A tryptophan on a surface loop is the most distinctive residue at this site on a flavodoxin from Bacillota. Around it lie further loop residues, many of them nonpolar, and a helix bearing arginines. The binder is an 89-residue helical minibinder.

Target sequence: MRIGIIVHSQTGHTFSVAEKLQEKLSAAGHTVDLERLQTVGEAKLGAKVNFEALPDIGTYDALVFGAPVQAFSLSSVMQVYLGQITAVQGKRVAFLVTQQSPFSWMGGTRALRQFRNANGLRGAVFCGTGLVNWSKAGREQQINDVVKNLSQQLCPK

Starting binder sequence: QEEEEEEEDIEEELDEFDDTDLTEKEAIEYYKAIQEFSEKITKEAKKELEEASEEEKEEINKKYKKIFKEFLKELLKKLIKKKKKRKKQ

The two are predicted to dock like this:
């Protein structure tokens, strides 16, 4: 499959997990692009968000969207991006969220719900989610498990 | 079950906050406040959790849920007051 991994990453945590996912999917024989959303200037939380360029997602069979938790929510950059995209009908989609807070109610769960409910993703085939808690012990194993599970959910067999 | 209900209350308050019509200046101010509070309680909770028994972890979870609910209620009250003043202008 042609797979696009589209991430907003502030501290590099989300991007580093996405790199591991790209490696695993590529090793399975897929064509995988990893795109980091680029904003015009610094995207302060709550401020207007403008993108330098939007990835062309029309050619992908499957997409993974990744973002950190910000203010107990899906990152503002990702929320704005999801409001600007269309043409995901019939594409397979999965979501990756990273958080630094120790409890999932501190944004991780809400961010995944916000992904699932995003209007820009109407008509997509939901395949699965991953949540990485950067504050927990055993983070490397957690990341490996999330990457394995997302890969299987997006590309069964 | 009651923990699941408390989490839903927090999400409802956050949803109500997001549904409030904010100016860009208000959005920067209030979302920054939420983020700064999140960072503060994350740091405090991580310290308590490092030395906690499994029983203590549940009590720590309940403690921080309550603290966050109270924070959101007060922040939303300020927002509603500020919005009322803005409409009268």
């Amino acid at each position: 499959m042609r797979i696009g991994i589209i991430v907003h990453s502030q501290t590099g945590h989300t991007f580093s997990v996405a790199e591991k996912l790209q490696e695993k999917l590529s090793a399975a024989g897929h064509t995988v692009d990893l795109e980091r959303l680029q904003t015009v200037g610094e995207a302060k939380l709550g401020a207007k968000v403008n993108f330098e360029a939007l990835p062309d997602i029309g050619t992908y069979d499957a997409l993974v969207f990744g973002a950190p938790v910000q203010a107990f929510s899906l990152s503002s950059v990702m929320q704005v991006y999801l409001g600007q995209i269309t043409a995901v009908q019939g594409k397979r989609v999965a979501f990756l969220v990273t958080q630094q807070s120790p409890f999932s109610w501190m944004g991780g769960t809400r961010a995944l719900r916000q992904f699932r409910n995003a209007n820009g993703l109407r008509g997509a085939v939901f395949c699965g989610t991953g949540l990485v808690n950067w504050s927990k012990a055993g983070r490397e194993q957690q990341i490996n498990d999330v990457v394995k599970n997302l890969s299987q959910q997006l590309c069964p067999k | 079950q009651e923990e699941e209900e408390e989490e839903e209350d927090i999400e409802e308050e956050l949803d109500e906050f997001d549904d409030t019509d904010l100016t860009e200046k208000e959005a920067i101010e209030y979302y920054k406040a939420i983020q700064e509070f999140s960072e503060k309680i994350t740091k405090e909770a991580k310290k308590e959790l490092e030395e906690a028994s499994e029983e203590e972890k549940e009590e720590i979870n309940k403690k921080y849920k309550k603290i966050f609910k109270e924070f959101l209620k007060e922040l939303l009250k300020k927002l509603i007051k500020k919005k009322k003043k803005r409409k009268k202008q």

At the start, the binder's first helix lies against the target's Trp105, Arg110 and Arg113. Its second runs from the target's Leu45–Lys48 loop past Ala71 and Phe72 to Pro102, and its third meets the target's Phe103 and Trp105. All structures and outcomes here are computed, and none is measured. Each candidate is made from the working design, the best so far, and compared with it.

## Position 38

What does Ser38Gln do in the middle of the binder's second helix?

Result: It is predicted to strengthen binding. Serine only rests against the target's Phe72. Glutamine keeps that contact, touches the target's Ala71, and hydrogen-bonds to Ser101 and the backbone of Ala71, Phe72 and Met106. Its longer reach and its amide, both donor and acceptor, probably let it tie these loops together. The binder's Ile34 and Ile41 also gain contact with the target's Phe72, while Thr42 loses the target's Pro102. The edit enters the working design.

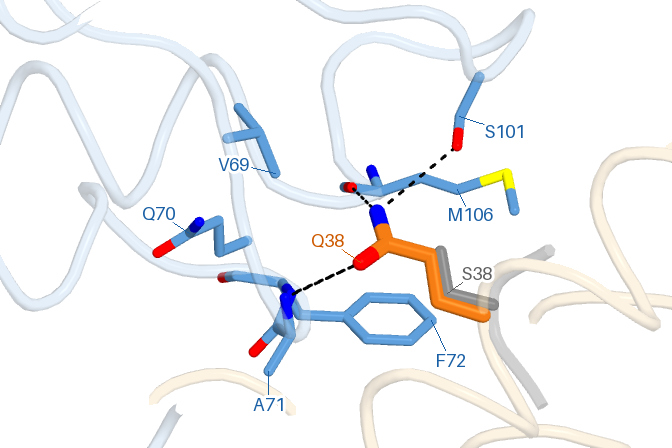
Ser38Gln near the target's Ala71, Phe72, Ser101 and Met106, with the old side chain gray, the new one orange and target residues blue. Dashes in these pictures mark polar contacts in a single prediction; some don't hold up in repeat predictions, and the text doesn't count them.

## Positions 61 and 65

How does Asn61Ser/Lys65Met fare in the binder's third helix?

Result: The pair is predicted to bind better. Serine, like asparagine, touches the target's Phe103 and hydrogen-bonds to Trp105, and methionine lies against that tryptophan as lysine did. The unchanged contacts do not explain the gain. An uncharged, flexible methionine may suit the indole ring better, but neither edit is tested alone. Both are carried forward.

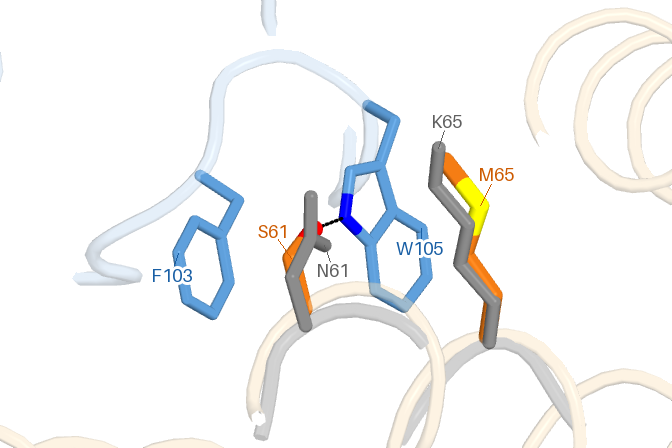
Asn61Ser/Lys65Met beside the target's Phe103 and Trp105.

## Position 14

What happens when Leu14Ile moves a side-chain branch in the binder's first helix?

Result: The calculation disfavors it. Leucine lies against the target's Arg110 and shares a backbone hydrogen bond with it. Isoleucine still touches that arginine and reaches the target's Phe72, but the hydrogen bond goes. The binder's Gln38 also loses its bond to the target's Ser101, and Ile41 its contact with the target's Phe72. Branching close to the backbone may shift how the helices sit. Leu14 stays.

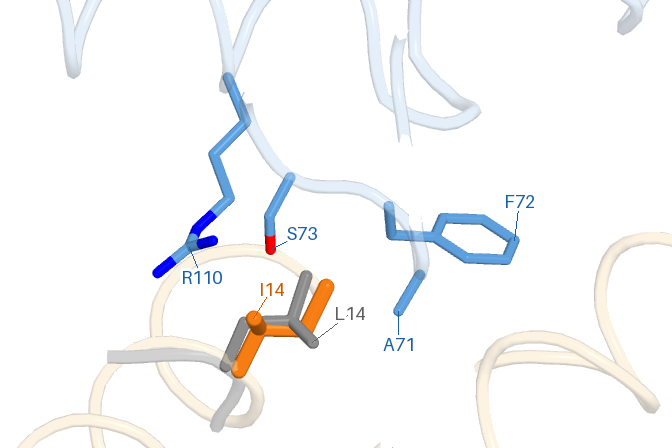
Leu14Ile with the target's Ala71, Phe72, Ser73 and Arg110.

## Position 64

What follows when Tyr64Ile takes an aromatic ring out of the binder's third helix?

Result: The edit is predicted to be neutral. Isoleucine meets the target's Trp105 as tyrosine does, and the binder's Ala45 gains contact with the target's Pro102. Nonpolar bulk seems sufficient here, with or without a ring. The working design keeps Tyr64.

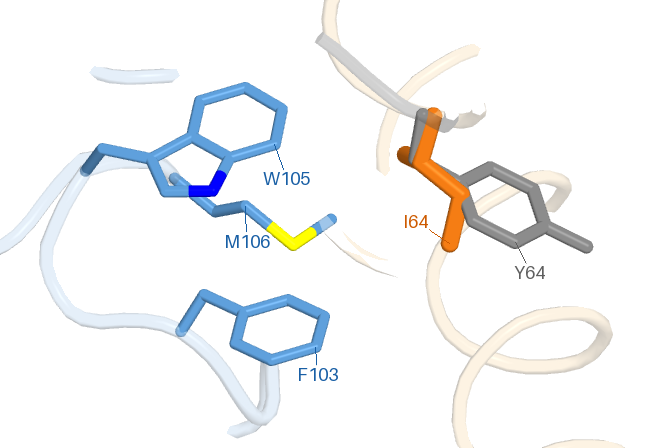
Tyr64Ile near the target's Phe103, Trp105 and Met106.

## Positions 11 and 68

What is the effect of Glu11Lys/Phe68Met, in the binder's first and third helices?

Result: This candidate is predicted to bind worse. Glu11 forms salt bridges with the target's Arg110 and Arg113, whereas lysine finds no lasting partner. Methionine preserves phenylalanine's contacts with the target's Phe72 and Trp105. Reversing a charge beside the arginines is a plausible cause, though losing the ring could also contribute. Neither edit is kept.

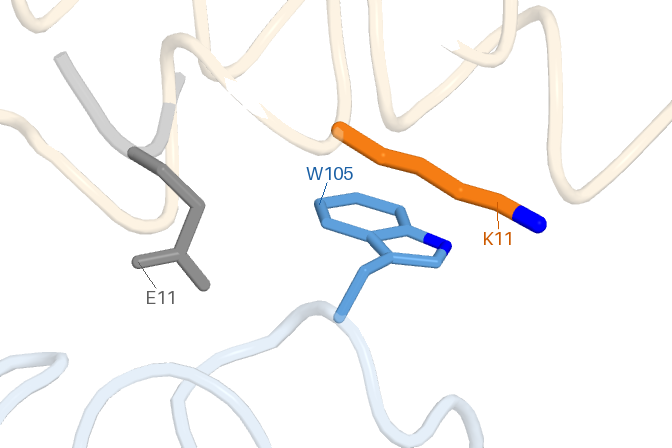
Glu11Lys with the target's Trp105, the old binder overlaid on the new pose.

## Position 24

How does Glu24Gln, which removes a charge early in the binder's second helix, compare?

Result: Predicted binding is about the same. Both residues touch the target's Ala47, but glutamine lacks glutamate's hydrogen bond to the backbone of the target's Lys48. That bond, at the rim of the site, apparently adds little. Glu24 remains.

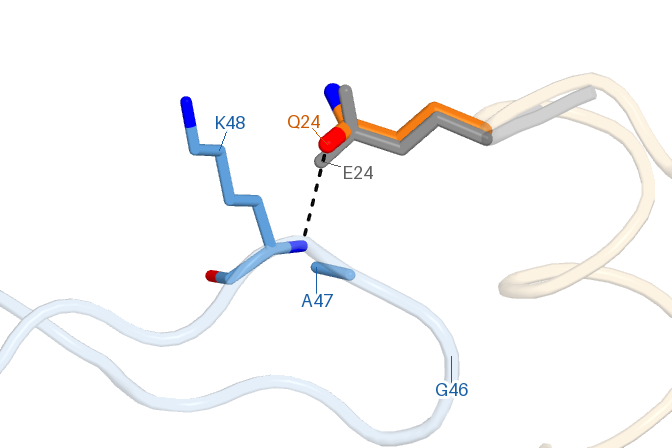
Glu24Gln beside the target's Gly46, Ala47 and Lys48.

## Position 10

What does Ile10Met change in the binder's first helix?

Result: The calculation has no clear preference. Methionine leans on the target's Trp105 just as isoleucine does, so an unbranched nonpolar chain seems to serve equally well. The working design is unchanged.

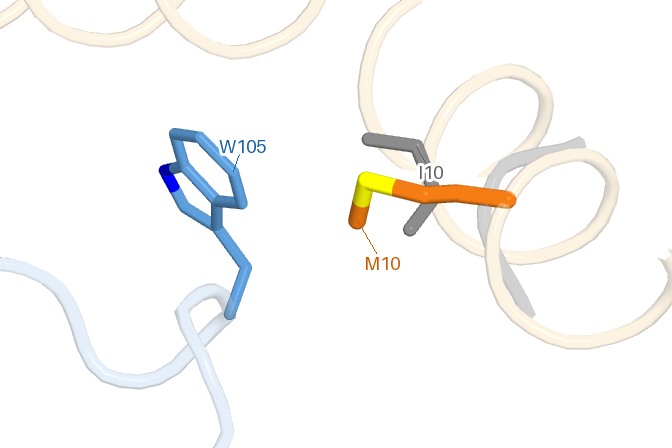
Ile10Met next to the target's Trp105.

## Position 18

What comes of lengthening an acid in the binder's first helix with Asp18Glu?

Result: The edit is predicted to be beneficial. Either acid forms a salt bridge with the target's Arg110. Elsewhere, the binder's Tyr31 gains contact with the target's Gly46 and Ala71, while Ile41 loses the target's Phe72. The extra methylene may let the bridge form with less strain, and glutamate generally suits helices better than aspartate. Glu18 joins the working design.

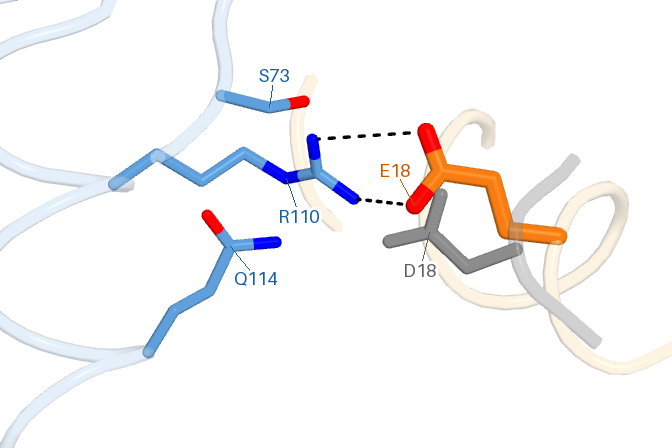
Asp18Glu with the target's Ser73, Arg110 and Gln114.

## Positions 41 and 46

How does Ile41Leu/Lys46Val fare further along the binder's second helix?

Result: It is predicted to be neutral. Leucine takes over isoleucine's contact with the target's Met106. Lys46 only grazes the target's Gln100 in the working design, while valine settles against the target's Pro102. The added nonpolar contact brings no net gain in this pairing, and both edits are set aside.

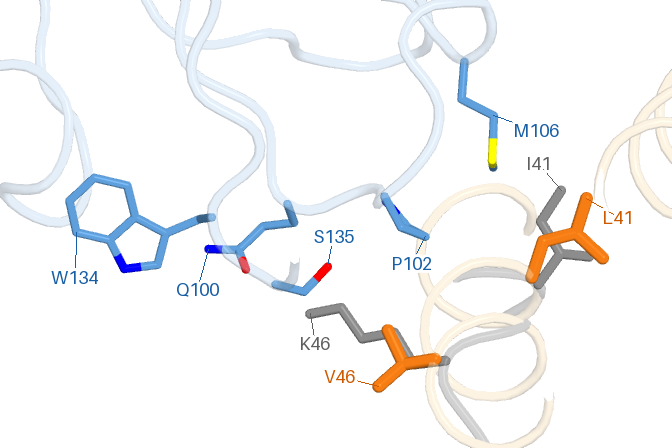
Ile41Leu/Lys46Val near the target's Gln100, Pro102, Met106, Trp134 and Ser135.

## Positions 31 and 57

What about Tyr31Lys/Lys57Gln, in the binder's second and third helices?

Result: Predicted binding hardly moves. Lys31 keeps tyrosine's contacts with the target's Leu45, Gly46 and Ala71 and adds a hydrogen bond to Ser73, but brings a positive charge close to the target's Arg110. The bond and the repulsion may offset each other. Binder position 57 only brushes the target's Phe103 with either side chain. Neither edit is adopted.

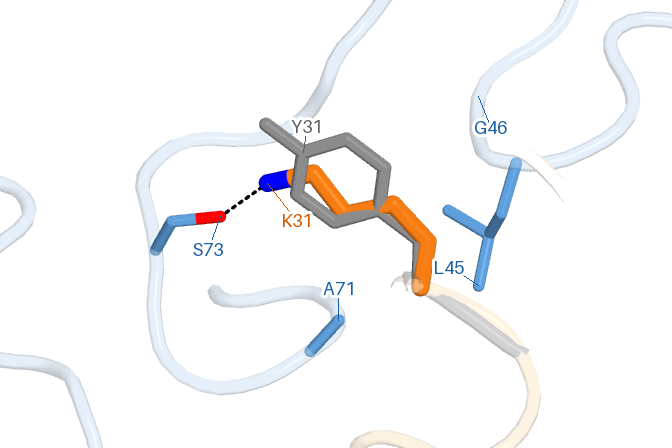
Tyr31Lys among the target's Leu45, Gly46, Ala71 and Ser73.

## Position 74

What does the charge reversal Glu74Lys do in the binder's third helix?

Result: It is predicted to leave binding much as it is. Neither side chain makes a lasting contact with the target, which probably explains why charge matters little here. Glu74 stays.

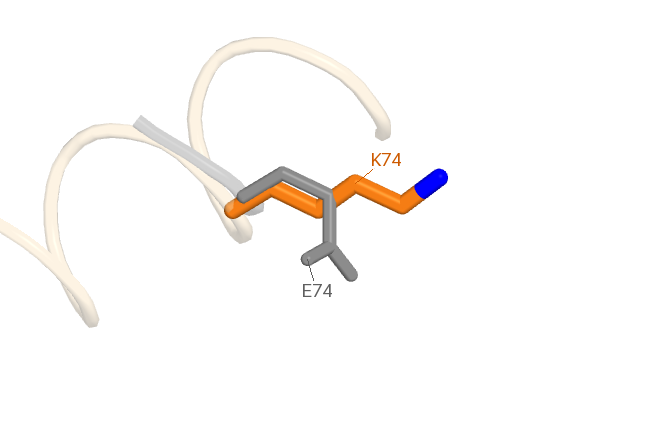
Glu74Lys, with no target residue close enough to be drawn.

## Position 71

How does the larger ring of Phe71Trp fare in the same binder helix?

Result: The calculation neither favors nor disfavors it. Neither ring holds a contact with the target, so the extra surface seems to add nothing to the interface. The binder keeps Phe71.

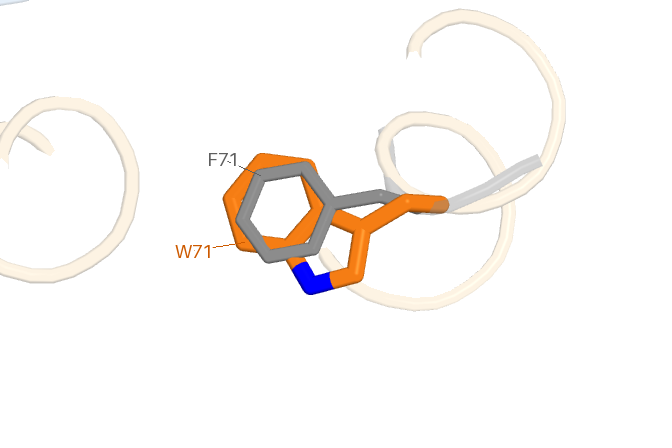
Phe71Trp, with no target residue near enough to appear.

## Position 3

What follows from Glu3Asp, near the binder's amino terminus?

Result: The edit is predicted to be neutral. Glutamate only skims the target's Trp105, and the shorter aspartate has no regular contact at all. So faint a touch is apparently dispensable. The edit is not carried forward.

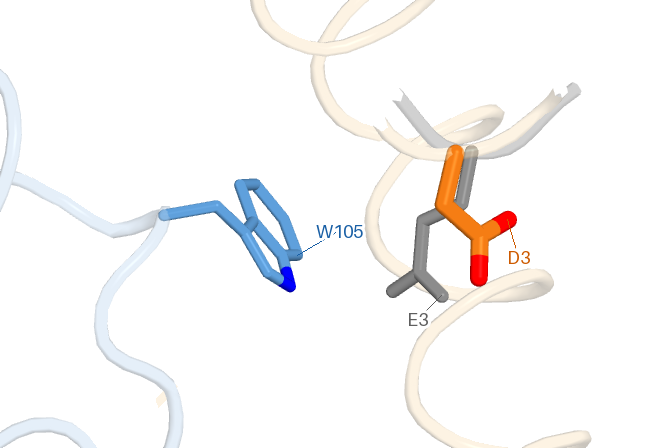
Glu3Asp with the target's Trp105.

## Positions 14 and 35

What is the effect of Leu14Asp/Gln35Phe, in the binder's first and second helices?

Result: The pair is predicted to weaken binding greatly. Leucine rests along the target's Arg110, which aspartate hardly reaches despite its complementary charge. Gln35 touches the target's Leu45 and Ala71 and hydrogen-bonds to the Ala71 backbone; phenylalanine, unable to make that bond, retains only Leu45. The binder's Tyr31 loses the target's Ala71 too. Lost nonpolar contact and lost hydrogen bonding could both be responsible, and their shares cannot be separated. Both edits are dropped.

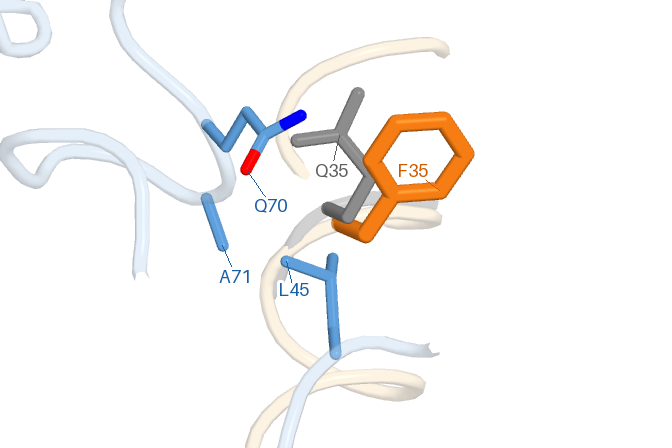
Gln35Phe beside the target's Leu45, Gln70 and Ala71.

## Position 34

What happens when Ile34Ala trims a side chain in the binder's second helix?

Result: This candidate is predicted to bind far worse. Isoleucine spans the target's Ala71 and Phe72, while alanine touches only Phe72. The binder's Gln38, one turn away, loses its hydrogen bonds to the target's Ser101 and Met106 backbone. A salt bridge gained between the binder's Glu11 and the target's Arg110 does not compensate. Isoleucine's bulk probably both fills space and helps position Gln38. Ile34 stays.

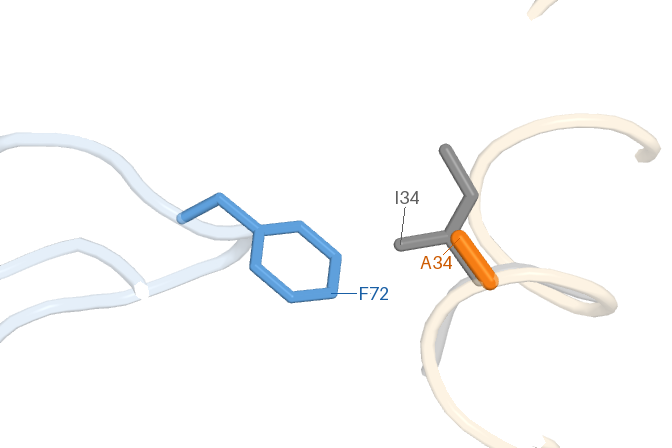
Ile34Ala by the target's Phe72, the old binder overlaid on the new pose.

## Position 10 again

How does Ile10Leu compare in the binder's first helix?

Result: It is predicted to bind about as well. Isoleucine now only grazes the target's Trp105, and leucine makes fuller contact. Together with the methionine candidate, this suggests the position accepts various midsized nonpolar residues. Ile10 remains.

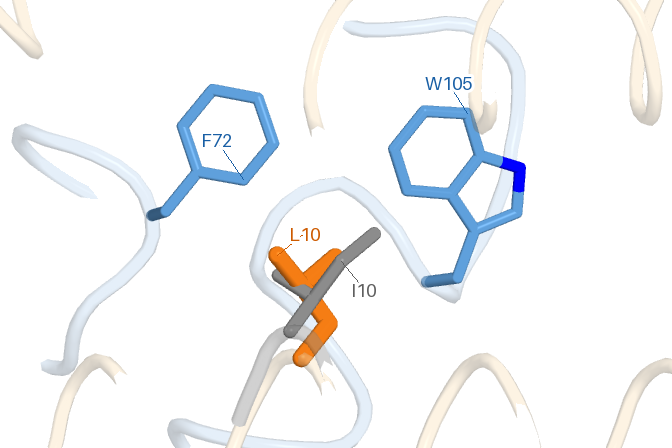
Ile10Leu near the target's Phe72 and Trp105.

## Position 15

What does Asp15Tyr, an aromatic for an acid, do in the binder's first helix?

Result: It is predicted to be deleterious. Aspartate forms salt bridges with the target's Arg110 and Arg113, whereas tyrosine just brushes Arg110. The binder's Tyr31 also loses contact with the target's Ala71. Tyrosine can stack against arginine, but here it seems a poor substitute for a negative charge. Asp15 is kept.

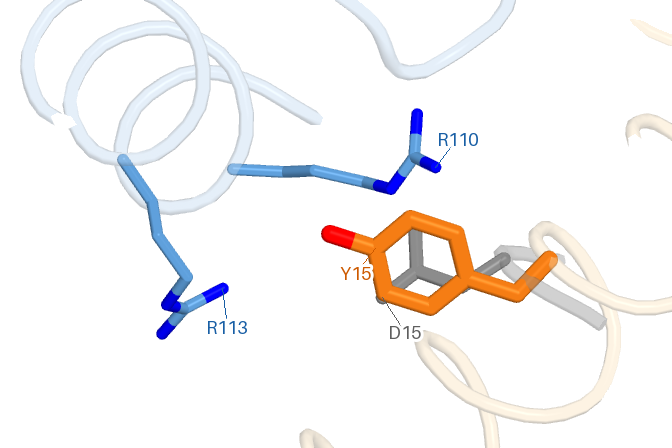
Asp15Tyr facing the target's Arg110 and Arg113.

## The final design

The best design carries Asp18Glu/Ser38Gln/Asn61Ser/Lys65Met. It is predicted to bind far better than the starting design, and its interface is modelled with confidence.

Final binder sequence: QEEEEEEEDIEEELDEFEDTDLTEKEAIEYYKAIQEFQEKITKEAKKELEEASEEEKEEISKKYMKIFKEFLKELLKKLIKKKKKRKKQ

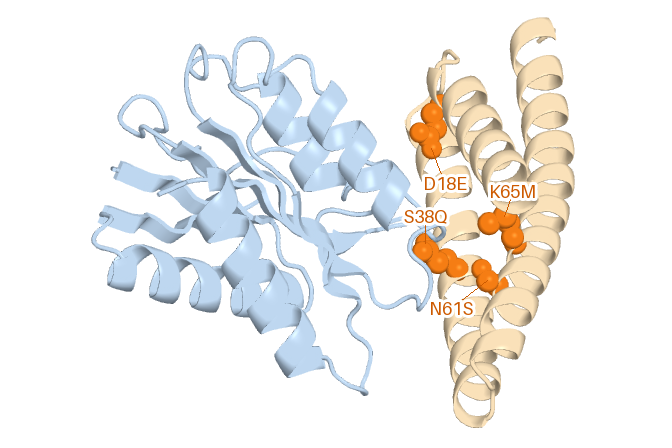
The whole final complex, with the target pale blue, the binder pale orange and side chains that differ from the start as orange spheres.

## What the target wants

At the center, the predictions favor glutamine at binder position 38, reaching the target's Ser101 and loop backbone, with a bulky nonpolar isoleucine at 34 against the target's Ala71 and Phe72. Gln35 adds a backbone hydrogen bond, though it is only tested alongside another edit.

Opposite the target's Arg110 and Arg113, they favor acids: Asp15, glutamate over aspartate at 18, and probably Glu11. Among these, binder position 14 does best as leucine.

Around the target's Trp105, the favored design places the Ser61/Met65 pair with Tyr64 and Phe68. Binder positions 10 and 64 tolerate the other nonpolar residues tried, and the edits at peripheral positions 3, 24, 71 and 74 make little predicted difference.

The predictions argue against shrinking binder position 34, removing the acid at 15 or putting isoleucine at 14. They also disfavor the pairs Glu11Lys/Phe68Met and, especially, Leu14Asp/Gln35Phe.